# Mutating an antibody Fv against an AsnC/Lrp ligand-binding domain

The target was an AsnC/Lrp-type transcription regulator from Thermofilaceae, possibly represented by its ligand-binding domain alone. The site comprised neighbouring loops and adjoining helices and strands, with both acidic and basic patches.

Target sequence: MSEKITVYILVNTQVGKEDEVLKAIRSMEFVEEAYVVYGEFDIIAKLKLPALELLEQAVSNIRKMGGVTKTSTLITSSR

Starting Fv: VH: QVQLQQPGAELVKPGASVKLSCKASGYTFTNYYMNWVKQRPGQGLEWIGNINPRNGDTNYNEKFKRKATLTVDTSSSTAYMQLSSLTSDDSAVYYCVRPIRRYENSDYWGQGTLVTVSA VL: DIVMTQAAPSVSVTPGESVSISCRSSKSLPPIRRNKYVYWFLQRPGQSPQLLIYRLSNRASGVPDRFSGSGSGTAFTLRISRVEAEDVGVYYCLQFSGGRMTFGAGTKLELK

Structure prediction before any mutation:
């Protein structure tokens, strides 16, 4: 049983699109959880990826969503 | 510091078109939607639409879909609105607006461009 | 689409006293903690609109504490205490919904 890779994607949206983008992110494959946050970013999404090669497609899919202006990716250490 | 610079005035003839500019500075232009707002003399504020400068995607108020066209030039950090088939009803001040985000405590408005449609 | 209604086109107040300006949305807003997209602006004569209140009740940078916003559901209020001559102008409520800006028609504040 292979161990999944934990990645966090931080997302900024147009004002008033947070809920629509959140819903779209929560429907994505490999997204374990996501929620609206208060800070420099609007949304944090936690992904469990079976392989790191899937990260670029996941980021691209989020960046294509209407209302998304910026993404930032954090790859966690395995501790 | 964030600034949105607009020309002060445009005098145009009925039936013509005009292209209004909004030059942004002091922030990453492609990270924020640019909004446009109309205000006729002595009247309220109307949202025209917005544009995502990163990819050019637009959203319009239905009232303005056949009147306004929003574009950007990312190399000059400038947003544009073209108004077509001008009539006296188009005489107004037009603002570009970068609204406050969730964690911020300031918004940014241009000074507005007064468009006067006169024969 | 959401409509923001400011039923009073003007209000008059004696300097030093308090006034409230009302705004109502045509649809109930999402729970206050998640989707507080109600804003208040002042437009003084000859000027661009100035942000006063963001996300229902937060004062924008440099706005005095005599301005306060409140509301729930579909009903929202801007309260101005100790009104001064510089407060004269037109007050607009605004809601963001789906990235769209929806303004109320405005309420003019006049001094008696």
């Amino acid at each position: 049983m292979s161990e999944k890779i934990t990645v966090y994607i931080l997302v900024n949206t147009q004002v008033g699109k947070e809920d629509e983008v959140l819903k779209a992110i929560r429907s994505m494959e490999f997204v374990e959880e996501a929620y609206v946050v208060y800070g420099e970013f609007d949304i944090i999404a936690k992904l469990k990826l079976p392989a790191l090669e899937l990260l670029e497609q996941a980021v691209s899919n989020i960046r294509k969503m209407g209302g998304v202006t910026k993404t930032s990716t954090l790859i966690t250490s395995s501790r | 510091q964030v600034q949105l610079q607009q020309p002060g005035a445009e005098l145009v003839k009925p039936g013509a078109s005009v292209k209004l500019s909004c030059k942004a500075s002091g922030y990453t232009f492609t990270n924020y939607y640019m909004n446009w707002v109309k205000q006729r003399p002595g009247q309220g504020l109307e949202w025209i639409g917005n544009i995502n400068p990163r990819n050019g995607d637009t959203n319009y108020n239905e009232k303005f879909k056949r009147k306004a066209t929003l574009t950007v030039d990312t190399s000059s950090s400038t947003a544009y609105m073209q108004l077509s088939s001008l009539t006296s009803d188009d005489s107004a001040v037009y603002y570009c607006v970068r609204p406050i985000r969730r964690y911020e405590n300031s918004d940014y408005w241009g000074q507005g461009t007064l468009v006067t449609v006169s024969a | 689409d959401i409509v923001m209604t400011q039923a009073a086109p003007s209000v008059s107040v004696t300097p030093g006293e308090s006034v409230s300006i009302s705004c109502r949305s045509s649809k109930s807003l999402p729970p206050i903690r998640r989707n507080k997209y109600v804003y208040w602006f002042l437009q003084r004569p000859g000027q661009s609109p100035q942000l006063l209140i963001y996300r229902l009740s937060n004062r924008a940078s440099g706005v005095p504490d005599r301005f306060s916003g409140s509301g729930s559901g579909t009903a929202f209020t801007l309260r101005i205490s100790r009104v001064e001559a510089e407060d004269v102008g037109v007050y607009y409520c605004l809601q963001f919904s789906g990235g769209r800006m929806t303004f109320g028609a405005g309420t003019k504040l006049e001094l008696k």

Every structure here, and every reported gain or loss, was computed rather than measured. Binder residues carry HC or LC for heavy or light chain, and numbering is sequential along each chain.

Initially, HC Y33 rested against target Q14, G67 and T69, while HC R101 reached target N12, E40 and D42. LC Y37 and LC F96 covered target V15, G16 and E18. Each round mutated the best design so far, called the parent.

## Round 1

The HC N55W plus LC S97H variant had lower predicted affinity than the parent. Neither original residue held a steady contact, and the variant could not be placed reliably, so contacts did not explain the loss.

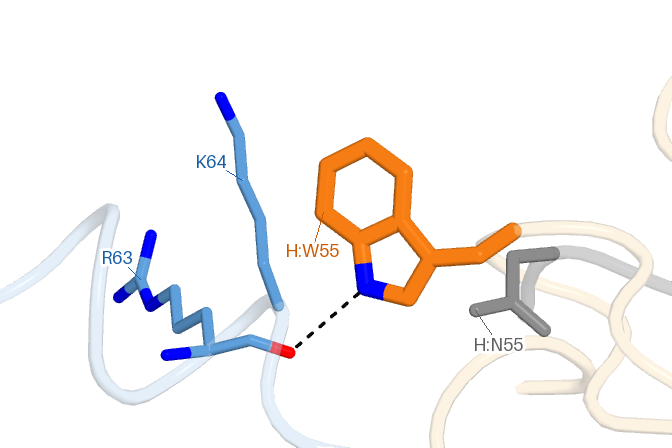
HC N55W near target R63 and K64, with the old side chain gray, the new orange and target residues blue. Only one of the repeated predictions is pictured each time, with dashes for its possible hydrogen bonds; only those that persist from model to model count as bonds in the text.

## Round 2

LC R34Y/G98D/G99S was a large predicted loss for binding. LC R34 had grazed target Y38, and both CDR-L3 glycines had skirted target Q14, G16 and K17. No dependable pose emerged; added side chains may have crowded this loop.

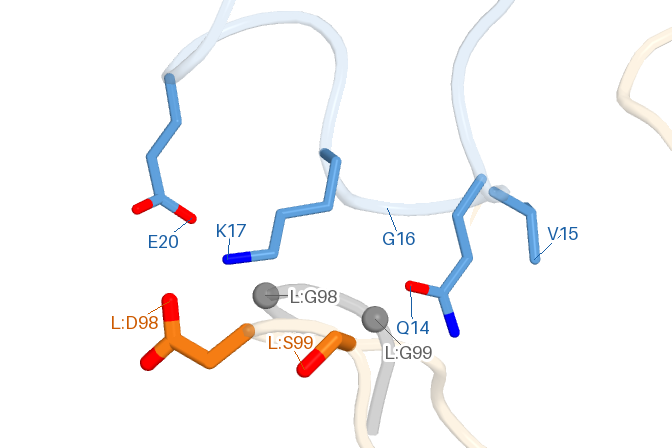
LC G98D/G99S beside target Q14–K17 and E20.

## Round 3

With HC N31D/R101L, recognition was expected to deteriorate sharply. The HC N31 backbone had hydrogen-bonded to target T69, and HC R101 had formed a salt bridge with target D42. Leucine cannot make that bridge, which may have mattered in this parent, but the new pose was uncertain.

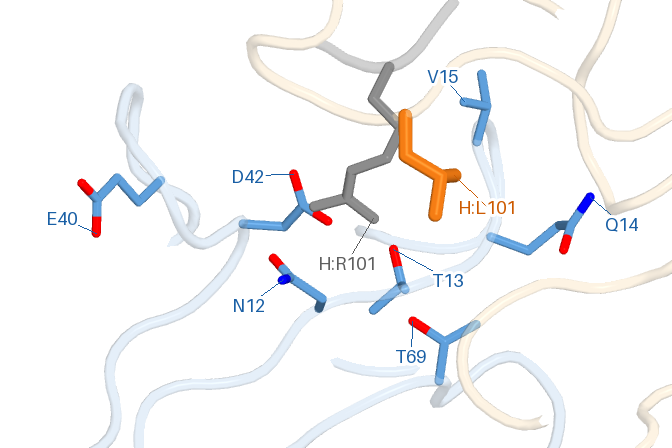
HC R101L among target N12, E40 and D42.

## Round 4

HC N31Q/Y103F with LC G99N seemed to diminish modelled affinity greatly. HC Y103, which had lain against target G39 and E40, lost its hydroxyl, and LC G99 gained a side chain. Without a reliable pose, the cause remained unclear.

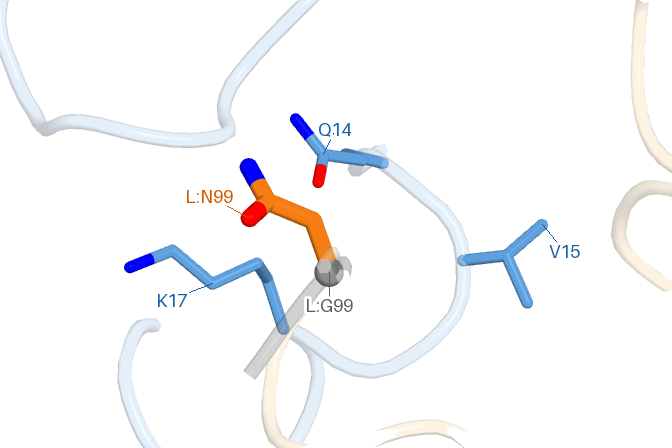
LC G99N overlaid on the parent's pose near target Q14, V15 and K17.

## Round 5

Predicted affinity for HC R101S with LC G99V was far below the parent's. No convincing pose was found. Serine probably could not reach arginine's partners, target N12, E40 and D42, and valine may have crowded target V15.

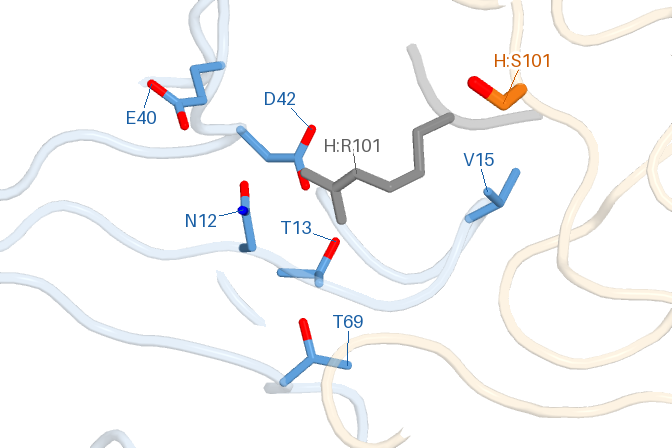
HC R101S overlaid on the parent's pose near target N12, E40 and D42.

## Round 6

HC N31D/N55W with LC F96M was a predicted gain for binding and became the parent. In CDR-H1, HC D31 kept the backbone bond to target T69 and added a salt bridge to target K70. In CDR-H2, HC W55 leaned on target R63, where asparagine had made no steady contact. LC M96 preserved packing with target V15. The new HC contacts plausibly helped, although no mutation was tested alone.

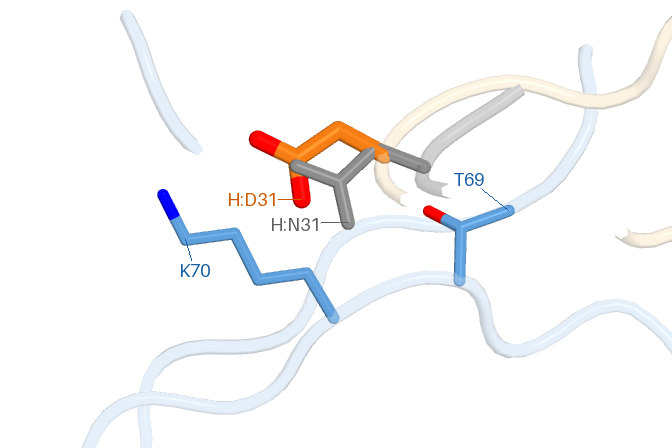
HC N31D beside target T69 and K70.

## Round 7

With LC Y37F/Y39E/G98I, recognition was predicted to worsen greatly. Phenylalanine lacked the hydroxyl for LC Y37's bond to target E18, and glutamate put charge near hydrophobic target V15. Isoleucine may also have disturbed LC G98's backbone bond to target G16. No trustworthy pose supported these inferences.

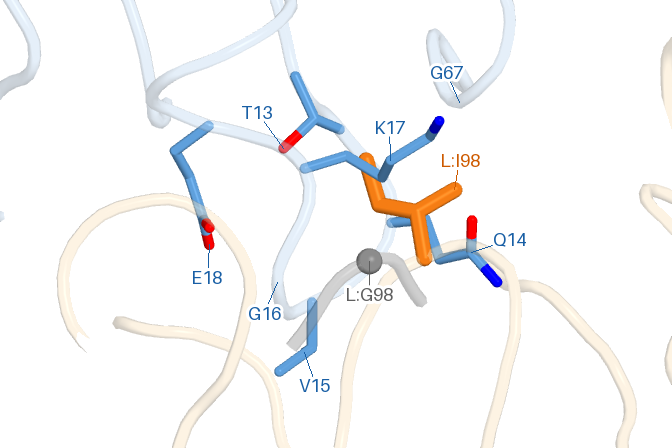
LC G98I overlaid on the parent's pose along target T13–E18.

## Round 8

LC S97K/G98F/G99N seemed to reduce computed affinity. The glycines had made backbone hydrogen bonds with target G16 and Q14. The Fv now sat differently, with LC F98 against target Y8, Y35 and I44, LC N99 against target Y35 and Y38, and LC K97 unengaged. Larger residues probably did not fit the original arrangement.

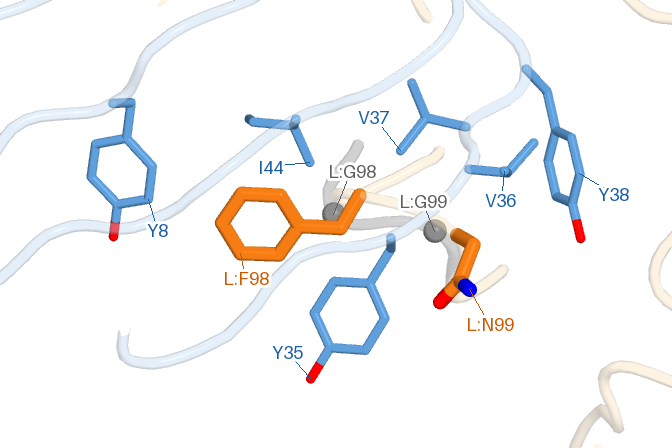
LC G98F/G99N near target Y8, Y35, Y38 and I44, with the parent overlaid on the new pose.

## Round 9

The HC R54D/D57E variant had higher predicted affinity and replaced the parent. HC R54 had hydrogen-bonded to the target T69 backbone; aspartate instead formed a salt bridge with target R63. HC E57 only brushed target G66 and G67. Matching this basic patch probably outweighed packing lost by HC W55 and HC Y103.

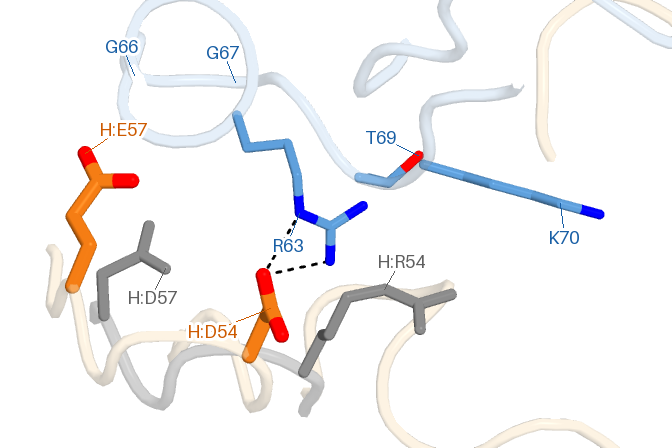
HC R54D/D57E near target R63, G66, G67 and T69.

## Round 10

HC D31N/Y33P was a heavy loss for modelled binding. Asparagine reduced the target K70 salt bridge to a hydrogen bond. Proline still touched target T69 but lost tyrosine's contacts with target Q14 and G67, and HC D54 lost its bridge to target R63. New HC N52 contacts with target T69 apparently could not compensate.

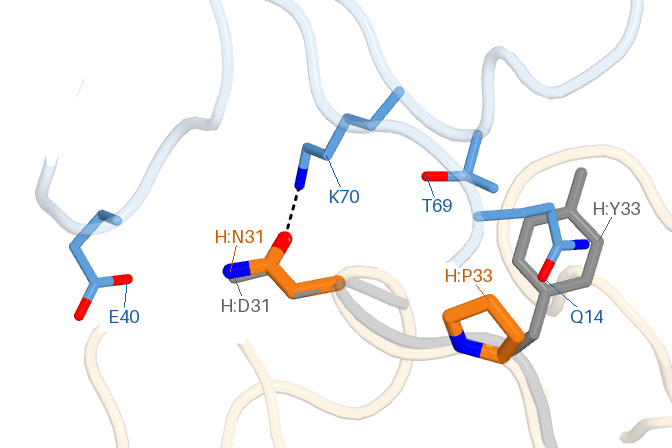
HC D31N/Y33P near target Q14, T69 and K70, with the parent overlaid on the new pose.

## Round 11

With HC D31K and LC R33K/Y37I, recognition was expected to deteriorate severely. Lysine replaced the acid paired with target K70, suggesting repulsion. LC R33 had bridged to target D19, and LC Y37 had covered target V15 and G16. The variant's own contacts could not be established.

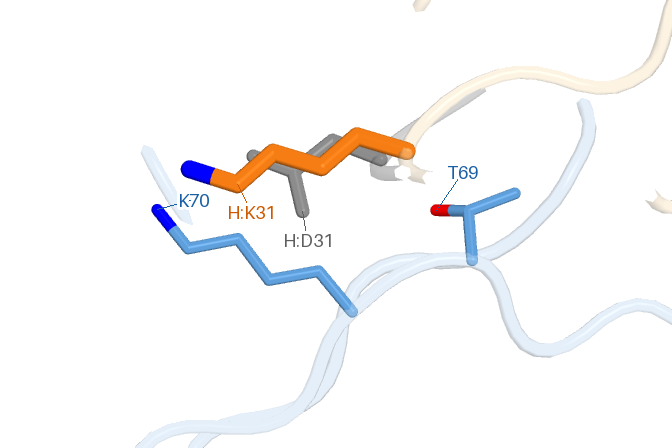
HC D31K beside target T69 and K70.

## Round 12

HC E57N/R101K with LC G98N appeared to cut predicted affinity steeply. HC R101 had hydrogen-bonded to target N12 and the E40 backbone, while the other positions made only glancing contact. Keeping the positive charge did not protect this combination, whose pose was unresolved.

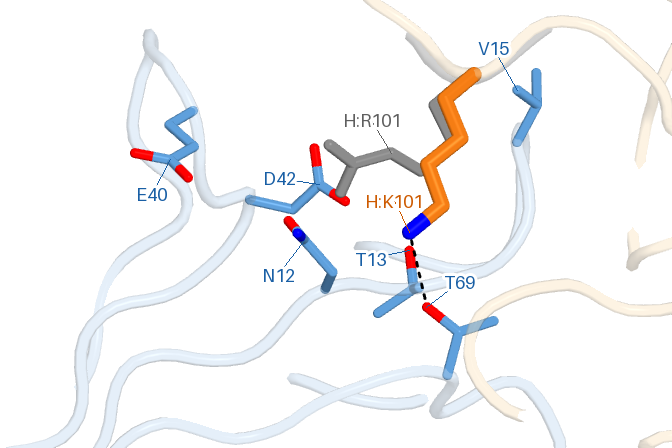
HC R101K among target N12, E40 and D42.

## Round 13

Computed affinity for HC D31Q/Y33L/E57T was much lower than the parent's. No reliable pose emerged, but glutamine lacked the charge to pair with target K70, and leucine lacked the hydroxyl to bond with the target G67 backbone. As in round 10, changing this CDR-H1 pair looked costly.

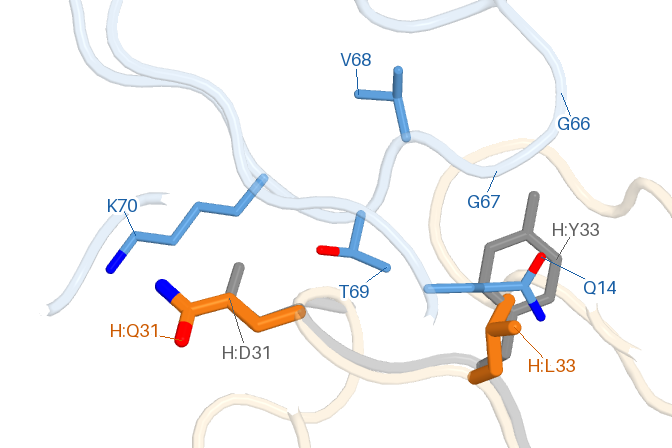
HC D31Q/Y33L overlaid on the parent's pose near target Q14, G67, T69 and K70.

## Round 14

HC Y103K with LC S97H was a major predicted setback for binding. Lysine traded tyrosine's packing on target Y38 for G39, and histidine lost serine's faint touch on target V15. Indirect changes may have mattered: HC D31 lost its target K70 bridge, and HC R102 its packing against target E18.

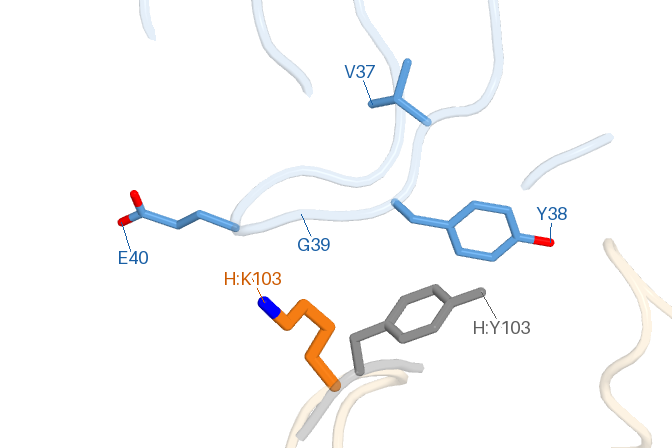
HC Y103K beside target V37–E40.

## Round 15

With HC T30R/R101L/S106A, recognition was predicted to improve, making this the new parent. HC T30 had only grazed target T69; HC R30 bonded through its backbone to target R63, despite their like charges. HC L101 gave up arginine's hydrogen bonds but stayed against target N12, and HC A106 was unengaged. HC D31 switched its bridge from target K70 to R63. HC R101L had also featured in round 3's loss, so its effect probably depended on the surrounding sequence.

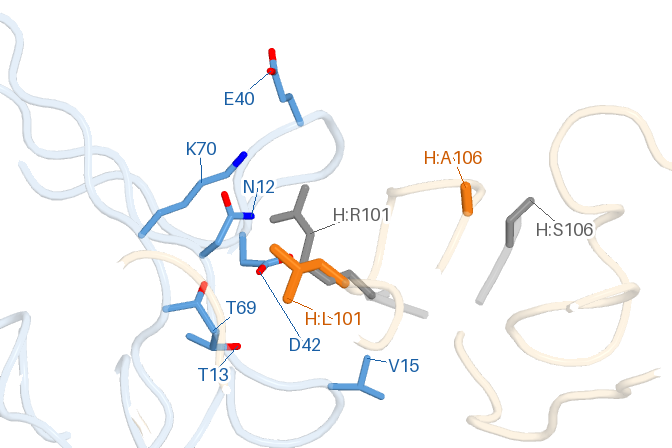
HC R101L/S106A with target N12, E40, D42 and K70.

## Round 16

HC R30N/Y32W/R102A seemed to weaken modelled affinity drastically. HC N30 kept the backbone bond to target R63, but tryptophan lost HC Y32's bond to target K70. Alanine erased HC R102's salt bridges with target E18 and D42, plausibly the main cost, and LC Y37 lost its bond to target E18.

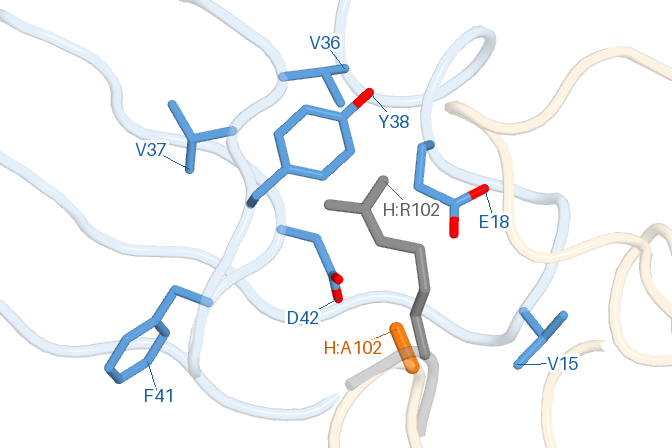
HC R102A among target E18, V37 and D42.

## Round 17

The HC Y103S plus LC S97H variant had higher predicted affinity and became the parent. Tyrosine had rested on target Y38 and G39; the smaller serine hydrogen-bonded to the target E40 backbone. LC H97, like its predecessor, merely grazed target V15, while LC R34 gained bridges to target D19 and E20. Round 14 also included LC S97H, suggesting that serine made the difference, although the parents differed.

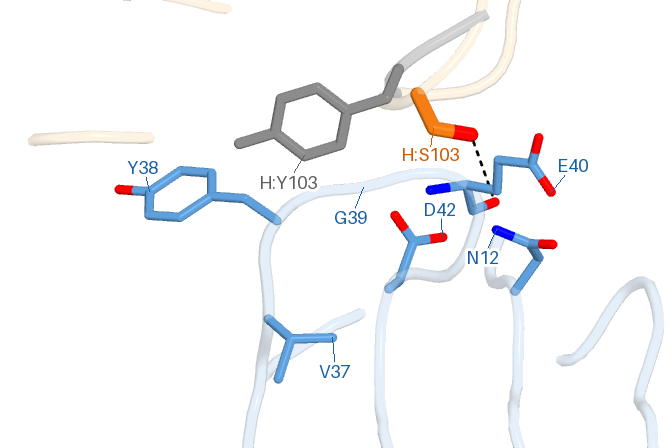
HC Y103S beside target Y38, G39 and E40.

## Round 18

HC L101M with LC P31I/R33V was a predicted loss for binding. Methionine touched target T69 instead of N12. Both LC positions lost contact with target D19, and LC R34 lost its salt bridges, so the release of CDR-L1 from the acidic helix was a likely cause.

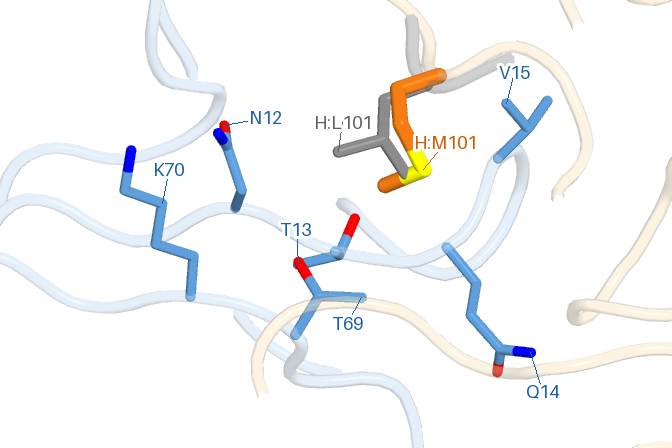
HC L101M near target N12 and T69.

## The resulting design

The best design came from round 17 and was predicted to bind far better than the start. It carried HC T30R/N31D/R54D/N55W/D57E/R101L/Y103S/S106A and LC F96M/S97H.

Final Fv: VH: QVQLQQPGAELVKPGASVKLSCKASGYTFRDYYMNWVKQRPGQGLEWIGNINPDWGETNYNEKFKRKATLTVDTSSSTAYMQLSSLTSDDSAVYYCVRPILRSENADYWGQGTLVTVSA VL: DIVMTQAAPSVSVTPGESVSISCRSSKSLPPIRRNKYVYWFLQRPGQSPQLLIYRLSNRASGVPDRFSGSGSGTAFTLRISRVEAEDVGVYYCLQMHGGRMTFGAGTKLELK

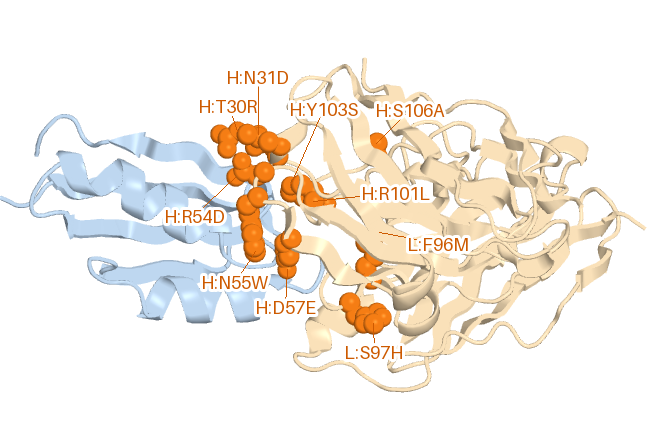
The final complex, with the target pale blue, the binder pale orange and mutated side chains as orange spheres.

## What this target wants

The predictions favored matching each charged patch. Acids at HC 31 and HC 54 suited the region of target R63 and K70. Arginine at HC 102 served target E18 and D42, and arginines at LC 33 and LC 34 met the helix bearing target D19 and E20.

They also favored tyrosines at HC 32, HC 33 and LC 37 for hydrogen bonding, tryptophan at HC 55 against target K64, and hydrophobic residues at HC 101 and LC 96 against target N12 and V15. A small polar residue at HC 103 suited the target E40 backbone.

The predictions disfavored replacing the glycines at LC 98 and LC 99, removing those tyrosines, or neutralizing or reversing the matched charges. Because mutations came in groups, these single-position preferences remain inferences.